# A two-helix minibinder against a DUF2624 family protein: design review

The target is a DUF2624 family protein from Amphibacillus, and the sequence used may be only one domain of it. The binder is a 65-residue minibinder whose two helices both lie against the target.

Target sequence: MNPIFKKVVRKKLTEVSPSELIIQAQDYQVELTQNQATQIVNMLKQKKLDPFKKTDLVKMLTFLEQITDQATVKKAKIILNQFIKQYDIAEWFY

Starting binder sequence: SYNVVIAFFIVLLRTIVDAYFEVRAAEGRPPTEEEKEAAKAFLRAAVPKFARELEEEEEEEEEEQ

The two are predicted to dock like this:
């Protein structure tokens, strides 16, 4: 796994603005309020979380519980794991 | 609501793709047009599939128990 790539991803995640997130979501017909986008961005900035470390990715989803609900996040974690296997990207994680 | 979780998935995947192409360009191996199109197709397939699975599984499980 390329350590430079992981650093670039983490840097880019902390640089995303709420406006950029809203625009990116709109490309996929997903509507976010400004408040929702701000909460997601604030979560991305708060700690040096590594999305390629599975425990950190799970922590990111767990932070979203405050915005959504526990049942939604629990299901999202299961589907995320299935998705990683389906697209054969498990080697991205450590 | 599902939108927040879906939006997190969108930004994560989009950022991973952008970073991959940026590193390729910095190494003197910028992505081809075909690779850029393949990345767009991946994102357009992956995001709606993730959203659909969230919606379908929740409905079935709640109805049964």
């Amino acid at each position: 796994m390329n350590p430079i790539f992981k650093k670039v991803v983490r840097k880019k995640l902390t640089e995303v603005s709420p406006s950029e997130l809203i625009i990116q979501a709109q490309d996929y017909q997903v509507e976010l309020t400004q408040n929702q986008a701000t909460q997601i961005v604030n979560m991305l900035k708060q700690k040096k979380l590594d999305p390629f470390k599975k425990t950190d990715l799970v922590k990111m989803l767990t932070f979203l519980e405050q915005i959504t609900d526990q049942a939604t996040v629990k299901k999202a974690k299961i589907i995320l794991n299935q998705f990683i296997k389906q697209y054969d990207i498990a080697e991205w994680f450590y | 609501s599902y939108n927040v979780v879906i939006a997190f998935f969108i930004v994560l995947l989009r950022t991973i793709v952008d970073a991959y192409f940026e590193v390729r360009a910095a190494e003197g191996r910028p992505p081809t047009e075909e690779e850029k199109e393949a990345a767009k197709a991946f994102l357009r397939a992956a995001v709606p599939k993730f959203a659909r699975e969230l919606e379908e599984e929740e409905e079935e499980e709640e109805e049964e128990q």

The site on the target is mostly helical and largely hydrophobic. At one end, Phe5, Val8 and Val9 sit near Phe52 and Trp92. Leu57, Met60, Leu64 and Ile67 line the middle, and Ala76, Ile79, Leu80 and Phe83 form a further greasy stretch. Charge is sparser: Lys12 and Lys75 are basic, while Asp27 and Glu31 are acidic. Tyr28 and Tyr87 add aromatic surface with some polarity.

Structures and outcomes alike are computed: each verdict rests on a modelled complex and how its interface is scored, not on a laboratory measurement. Each round tests substitutions on the incumbent, the best design so far, and only a better-ranked design replaces it.

## Round 1: I10T and L54E

This round combines I10T on helix 1 with L54E on helix 2. The pair is a far poorer predicted binder, and the incumbent stays. In the incumbent, binder Ile10 lies against target Gln24, Ala25, Tyr28 and Val30, while binder Leu54 covers Lys75, Ala76 and Ile79. The variant yields no reliable bound arrangement, so its new contacts cannot be read. Both substitutions put polar groups where hydrophobic side chains sat, which probably hurts, though the pair cannot be split.

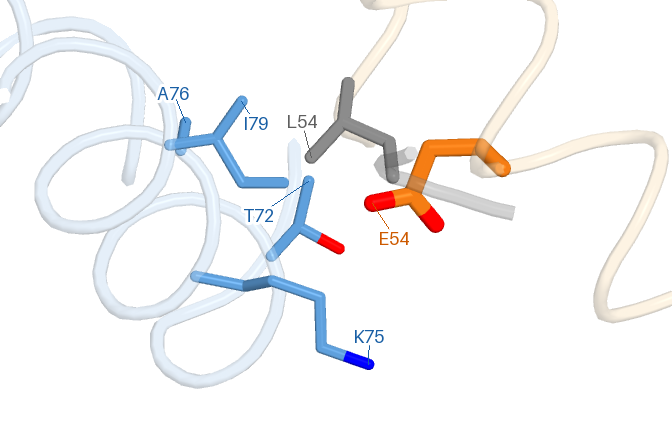
Close-up of L54E, with the variant laid onto the earlier design's pose and target residues Thr72, Lys75, Ala76 and Ile79 drawn; the old side chain is gray, the new one orange and the target blue. These views use one predicted model apiece and draw its polar contacts as dashes; the text follows the consensus of the predictions, so the two can differ.

## Round 2: F9H and L12V

Here F9H and L12V change two neighboring contact points on helix 1. Together they are predicted to be strongly deleterious, so neither is kept. Binder Phe9 packs against target Phe83 in the incumbent, and binder Leu12 against Pro51. Again the model settles on no dependable pose. A likely factor is histidine's greater polarity beside a phenylalanine, but valine's smaller size may matter too.

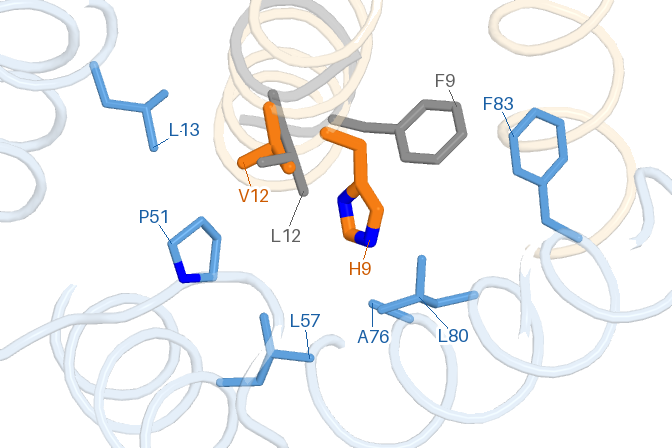
Close-up of F9H and L12V, with target residues Leu13, Pro51, Leu57, Ala76, Leu80 and Phe83 drawn.

## Round 3: I16D and E27Y

I16D falls in the middle of helix 1 and E27Y near its end. The result is a far poorer predicted binder, and the incumbent is unchanged. Binder Ile16 sits among target Phe5, Val9, Phe52 and Trp92, whereas binder Glu27 only grazes Asn2. No trustworthy pose emerges for the variant. The negative charge of aspartate is probably unwelcome in that hydrophobic, aromatic setting; the share owed to E27Y is unknown.

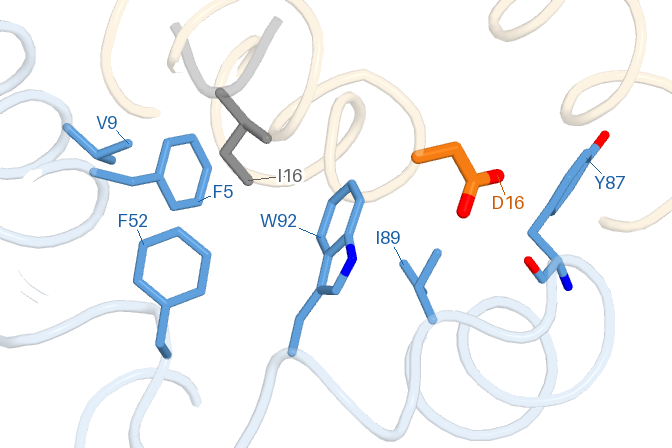
Close-up of I16D, with the variant laid onto the earlier design's pose and target residues Phe5, Val9, Phe52, Tyr87, Ile89 and Trp92 drawn.

## Round 4: I16G and P48I

I16G returns to the same helix 1 position, alongside P48I on helix 2. This is a better predicted binder and becomes the incumbent, carrying both substitutions forward. Gly16 keeps only light contact with target Phe5, Phe52 and Trp92, and residue 48 has no steady partner before or after. Nearby, binder Leu12 gains Phe52 and Leu80, and Thr15 gains Phe52. Removing the bulky side chain may let these neighbors sit closer, but P48I could also contribute.

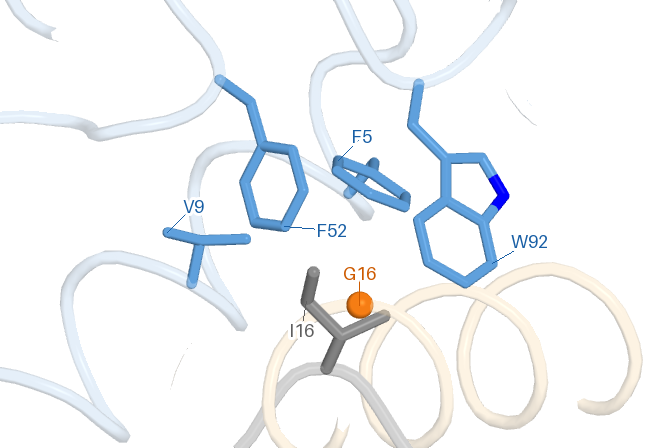
Close-up of I16G, with target residues Phe5, Val9, Phe52 and Trp92 drawn.

## Round 5: F50L and E53W

Both substitutions, F50L and E53W, lie on helix 2. The pair is predicted to be deleterious, and the incumbent holds. Binder Phe50 touches target Ala76, Ile79 and Phe83; Leu50 keeps the first two but loses Phe83. Trp53 adds Lys75 and Ile78 to the Ile79 contact that Glu53 already had. The lost aromatic contact at position 50 may outweigh what tryptophan gains, although the two effects are not separated.

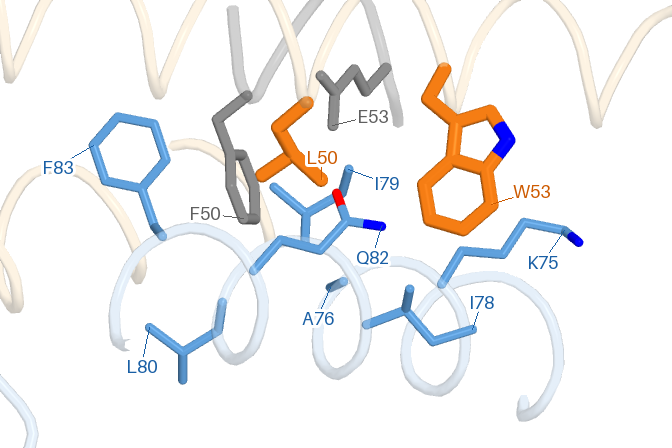
Close-up of F50L and E53W, with target residues Lys75, Ala76, Ile78, Ile79, Leu80, Gln82 and Phe83 drawn.

## Round 6: I10L and A46V

I10L on helix 1 is paired with A46V on helix 2. The combination is predicted to be neutral, so it is not adopted. Binder Leu10 still meets target Tyr28 but gives up Ala25, and Val46 stays against Phe83 just as Ala46 did. These are exchanges between similar hydrophobic side chains, which fits the flat result.

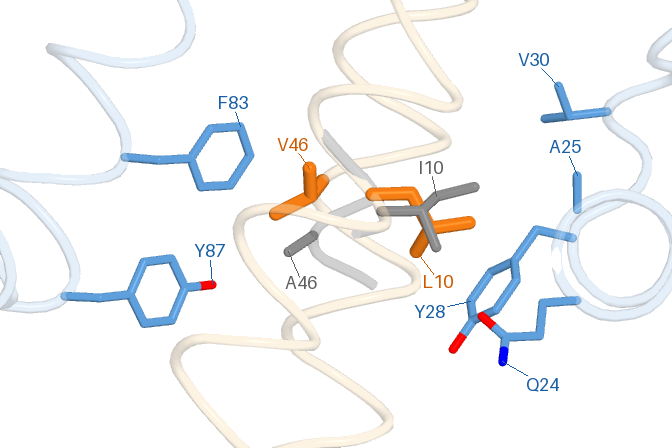
Close-up of I10L and A46V, with target residues Gln24, Ala25, Tyr28, Val30, Phe83 and Tyr87 drawn.

## Round 7: N3F and A46L

N3F sits near the start of helix 1, and A46L places a longer side chain on helix 2. As a pair they make a poorer predicted binder, and the incumbent remains. Binder Asn3 packs on target Val30 and Glu31, and its side chain hydrogen-bonds to the backbone of Glu31. Phe3 keeps the packing but not that bond, while Leu46 adds Tyr87 to the existing Phe83 contact. The lost hydrogen bond is a plausible cost, since phenylalanine's side chain cannot replace it.

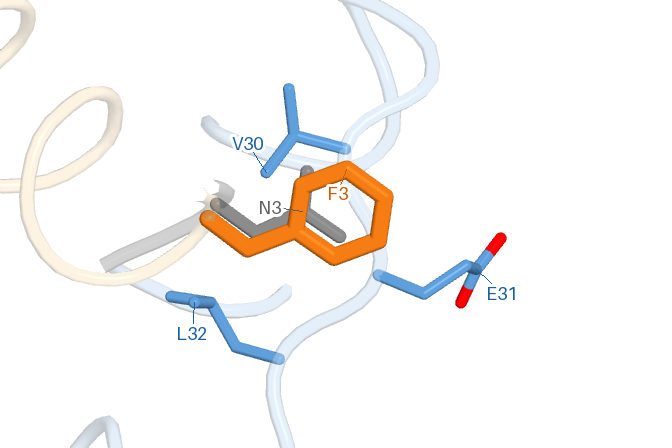
Close-up of N3F, with target residues Val30, Glu31 and Leu32 drawn.

## Round 8: L43V and A46V

L43V joins A46V, both on helix 2. The pair is predicted to be beneficial, and both substitutions enter the incumbent. Binder Val43 now packs on target Tyr28, which Leu43 only brushed, and Val46 touches Tyr87 as well as Phe83. Since A46V came out neutral beside I10L, L43V may matter here, but neither has been tested alone. The modest valine side chains appear to suit this aromatic surface.

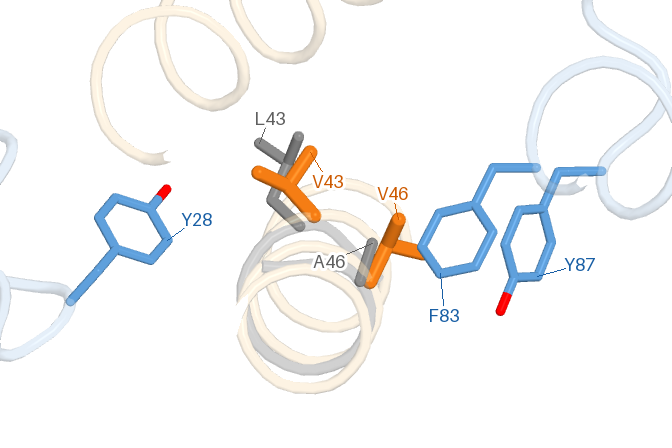
Close-up of L43V and A46V, with target residues Tyr28, Phe83 and Tyr87 drawn.

## Round 9: E27F and F42L

E27F puts an aromatic residue near the end of helix 1, and F42L removes one from helix 2. This is a far poorer predicted binder, so the incumbent is kept. Binder Phe27 gains packing on target Ile4, where Glu27 had only a slight touch on Asn2. Leu42 holds Tyr87 and adds Phe83. Binder Phe9 loses Phe83 and Phe8 loses Met43, but the contacts do not account for so large a drop.

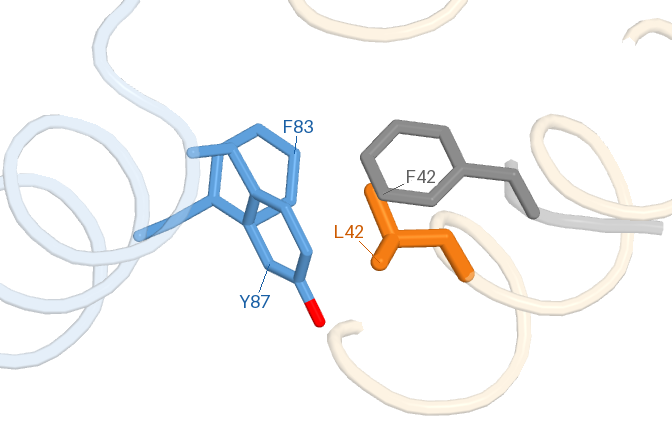
Close-up of F42L, with target residues Phe83 and Tyr87 drawn.

## Round 10: D18E and Y20E

D18E and Y20E both alter helix 1. Their combined effect is predicted to be neutral, and the incumbent does not change. Binder Glu18 keeps the packing and salt bridge that Asp18 makes with target Lys12. Glu20 gives up Tyr20's packing on Trp92 and lies close to Glu91, a like charge. Retaining the negative charge opposite Lys12 probably explains why D18E is tolerated; why the change at position 20 costs so little is unclear.

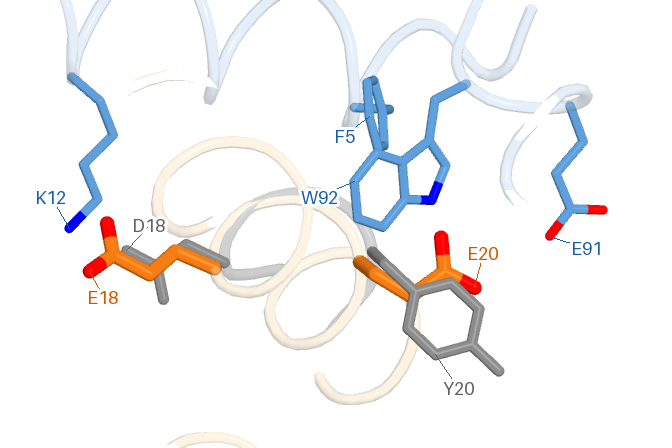
Close-up of D18E and Y20E, with target residues Phe5, Lys12, Glu91 and Trp92 drawn.

## Round 11: I10G and E58L

I10G strips the side chain from helix 1 position 10, while E58L makes helix 2 more hydrophobic. The pair is a better predicted binder, and both substitutions are carried forward. Binder Gly10 barely reaches target Tyr28, which Ile10 packed against. Leu58 packs on Thr72 and Lys75, where Glu58 had only a faint touch on Lys75. The added nonpolar contact at position 58 is a reasonable explanation, but the gain is shared between two untested singles.

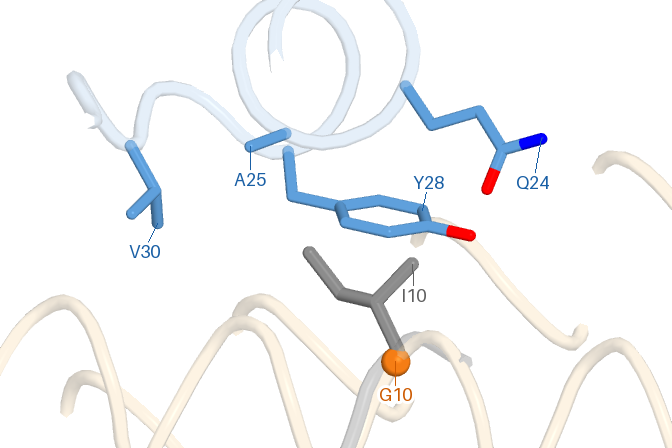
Close-up of I10G, with target residues Gln24, Ala25, Tyr28 and Val30 drawn.

## Round 12: V5L and A26I

V5L and A26I both enlarge hydrophobic residues on helix 1. They are predicted to be neutral together, and the incumbent stands. Binder Val5 lightly touches target Leu64, Thr68, Thr72, Val73 and Ala76; Leu5 packs more fully on the first four. Ile26 makes only slight contact with Ile4 and Val8. The extra packing brings no predicted gain, and the contacts do not say why.

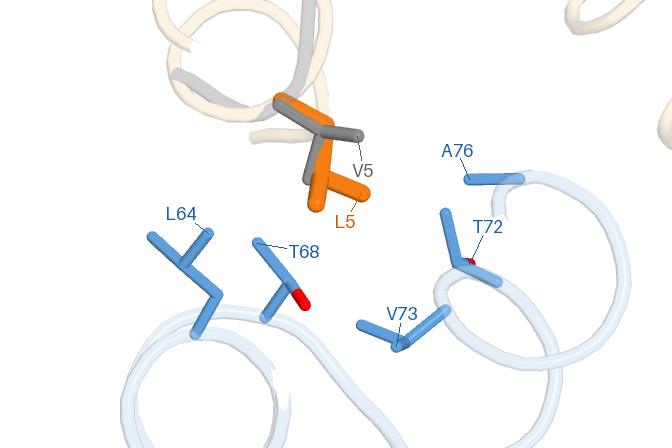
Close-up of V5L, with target residues Leu64, Thr68, Thr72, Val73 and Ala76 drawn.

## Round 13: G16I and K36E

G16I restores the original residue at position 16, and K36E reverses a charge on helix 2. The outcome is a far poorer predicted binder, and the incumbent keeps Gly16 and Lys36. Binder Ile16 recovers its packing on target Phe5, Val9, Phe52 and Trp92. Meanwhile Leu12 loses Phe52, and Asp18 loses its salt bridge with Lys12. Residue 36 has no steady contact in either form, so the bulk at position 16 is the likelier problem, though not a proven one.

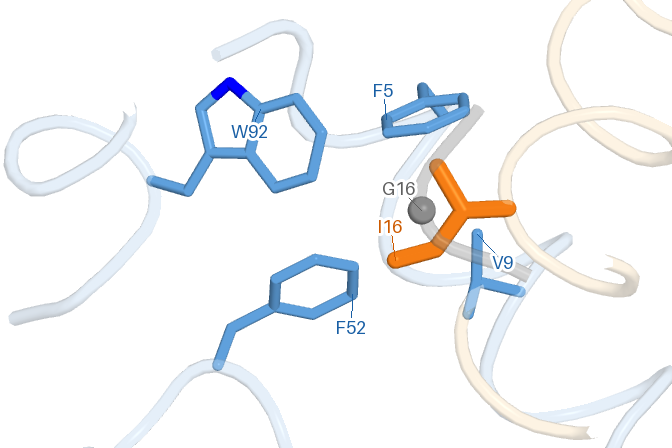
Close-up of G16I, with target residues Phe5, Val9, Phe52 and Trp92 drawn.

## Round 14: V5Q and L54M

V5Q tests a polar side chain on helix 1, and L54M a flexible one on helix 2. The two are predicted to be strongly deleterious together, leaving the incumbent in place. Binder Gln5 lightly touches target Leu64, Glu65, Thr68 and Thr72, losing Val73 and Ala76. Met54 keeps Ala76 and Ile79, and its backbone hydrogen-bonds to Lys75. Glutamine's polarity is probably a poor match beside this partly hydrophobic surface, but the size of the drop cannot be assigned to it alone.

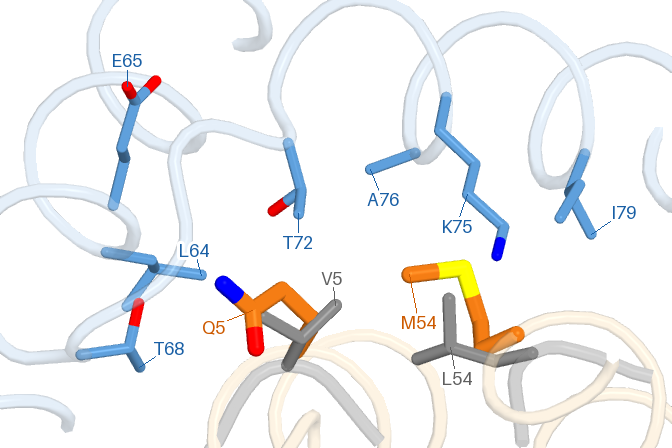
Close-up of V5Q and L54M, with target residues Leu64, Glu65, Thr68, Thr72, Lys75, Ala76 and Ile79 drawn.

## Round 15: Y2F and F8A

Y2F is a subtle change at the start of helix 1; F8A, farther along, is a drastic one. Even so, the pair is predicted to be neutral, and the incumbent is retained. Binder Phe2 makes the same light contacts with target Thr68 and Thr72 as Tyr2. Ala8 keeps only Leu64, losing Met43, Pro51, Leu57 and Met60. Binder Leu12 picks up Pro51, but that hardly explains how so much lost packing goes unpunished.

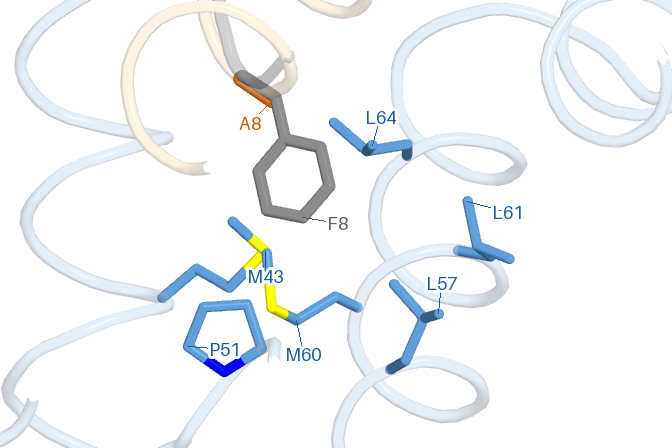
Close-up of F8A, with target residues Met43, Pro51, Leu57, Met60, Leu61 and Leu64 drawn.

## Round 16: F9Y and L12I

F9Y and L12I make conservative changes on helix 1. They give a poorer predicted binder, and neither is kept. Binder Tyr9 hydrogen-bonds to the backbone of target Ala76 and packs on Ala76 and Leu80, but loses Phe83. Ile12 holds Phe52 and gains Pro51 while losing Phe93. One possible reason is that tyrosine brings a polar hydroxyl to a mainly hydrophobic patch; the altered shape at position 12 may contribute as well.

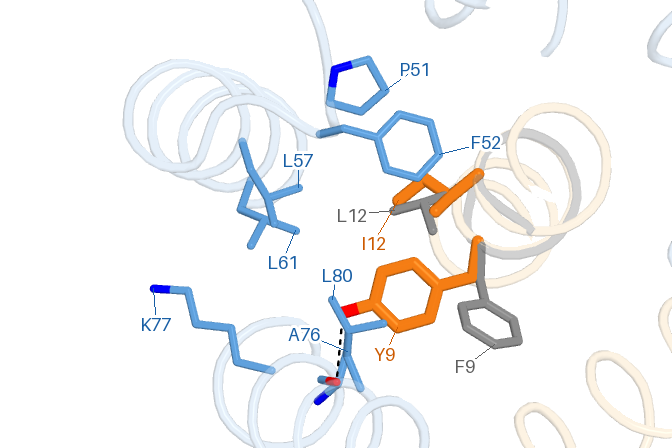
Close-up of F9Y and L12I, with target residues Pro51, Phe52, Leu57, Leu61, Ala76, Lys77 and Leu80 drawn.

## Round 17: L12K and E53S

L12K brings a positive charge to helix 1, and E53S shortens a side chain on helix 2. This is a far poorer predicted binder, so the incumbent persists. Binder Leu12 packs on target Phe52 and Phe93; binder Lys12 retains only Phe93. Ser53 keeps Ile79 but loses Phe83. Placing a charge among hydrophobic neighbors is the likelier cause, with some doubt because E53S came along.

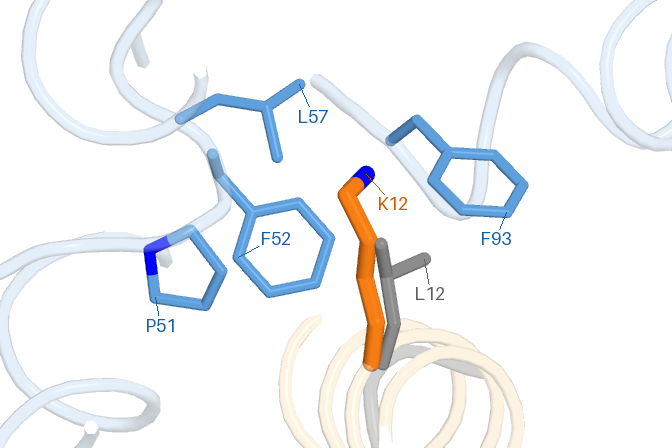
Close-up of L12K, with target residues Pro51, Phe52, Leu57 and Phe93 drawn.

## Round 18: G16A and K49E

G16A adds the smallest possible side chain at position 16, while K49E reverses a charge on helix 2. The pair is predicted to be deleterious, and the incumbent is unchanged. Binder Ala16 packs on target Phe52 and Trp92, which Gly16 only grazes. Glu49 keeps Phe83 and gains a hydrogen bond to Tyr87, yet binder Asp18 loses its salt bridge with Lys12. Even a methyl group may be too much at position 16, but K49E clouds the reading.

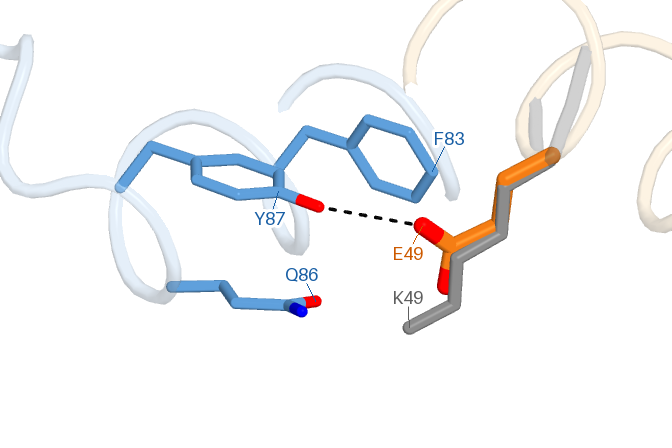
Close-up of K49E, with target residues Phe83, Gln86 and Tyr87 drawn.

## The final design

The best design is the incumbent set in round 11. It carries I10G, I16G, L43V, A46V, P48I and E58L, and is a far better predicted binder than the start.

Final binder sequence: SYNVVIAFFGVLLRTGVDAYFEVRAAEGRPPTEEEKEAAKAFVRAVVIKFARELEEELEEEEEEQ

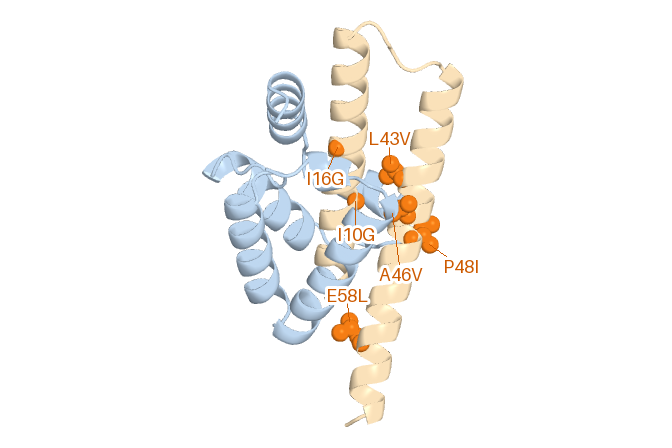
The whole final complex, with the target pale blue, the binder pale orange and the side chains that differ from the start shown as orange spheres.

## What this target wants from a binder

The predictions favor a hydrophobic core with charges placed at its edges. On helix 1, Phe9 and Leu12 serve the stretch from Phe52 and Phe93 to Leu80 and Phe83. Every replacement tried at either position sits in a poorer design, so both are best left alone, although they were twice changed together. Position 16 favors glycine: aspartate, isoleucine and alanine all appear in poorer designs, even where they make more contact. Position 5 tolerates leucine, while glutamine there is suspect.

On helix 2, Phe50 and Leu54 cover Ala76 and Ile79 and should stay hydrophobic; Phe42 also looks worth keeping against Tyr87. Valine at positions 43 and 46 and leucine at 58 belong to improved designs, though none is proven alone.

Polar contacts need a matching partner. An acid at binder position 18 suits target Lys12, Glu57 and Glu61 pair with Lys75, and Arg44 pairs with Asp27. Asn3 is worth keeping for its bond to the backbone of Glu31.

What to avoid is charge or added polarity in the hydrophobic core, bulk at position 16, and, more tentatively, aromatic residues at position 27. Extra contact is not a goal in itself: some substitutions that gain packing rank worse, and the heavy loss at Phe8 passes without a predicted penalty. Testing the paired substitutions singly would show which ones matter.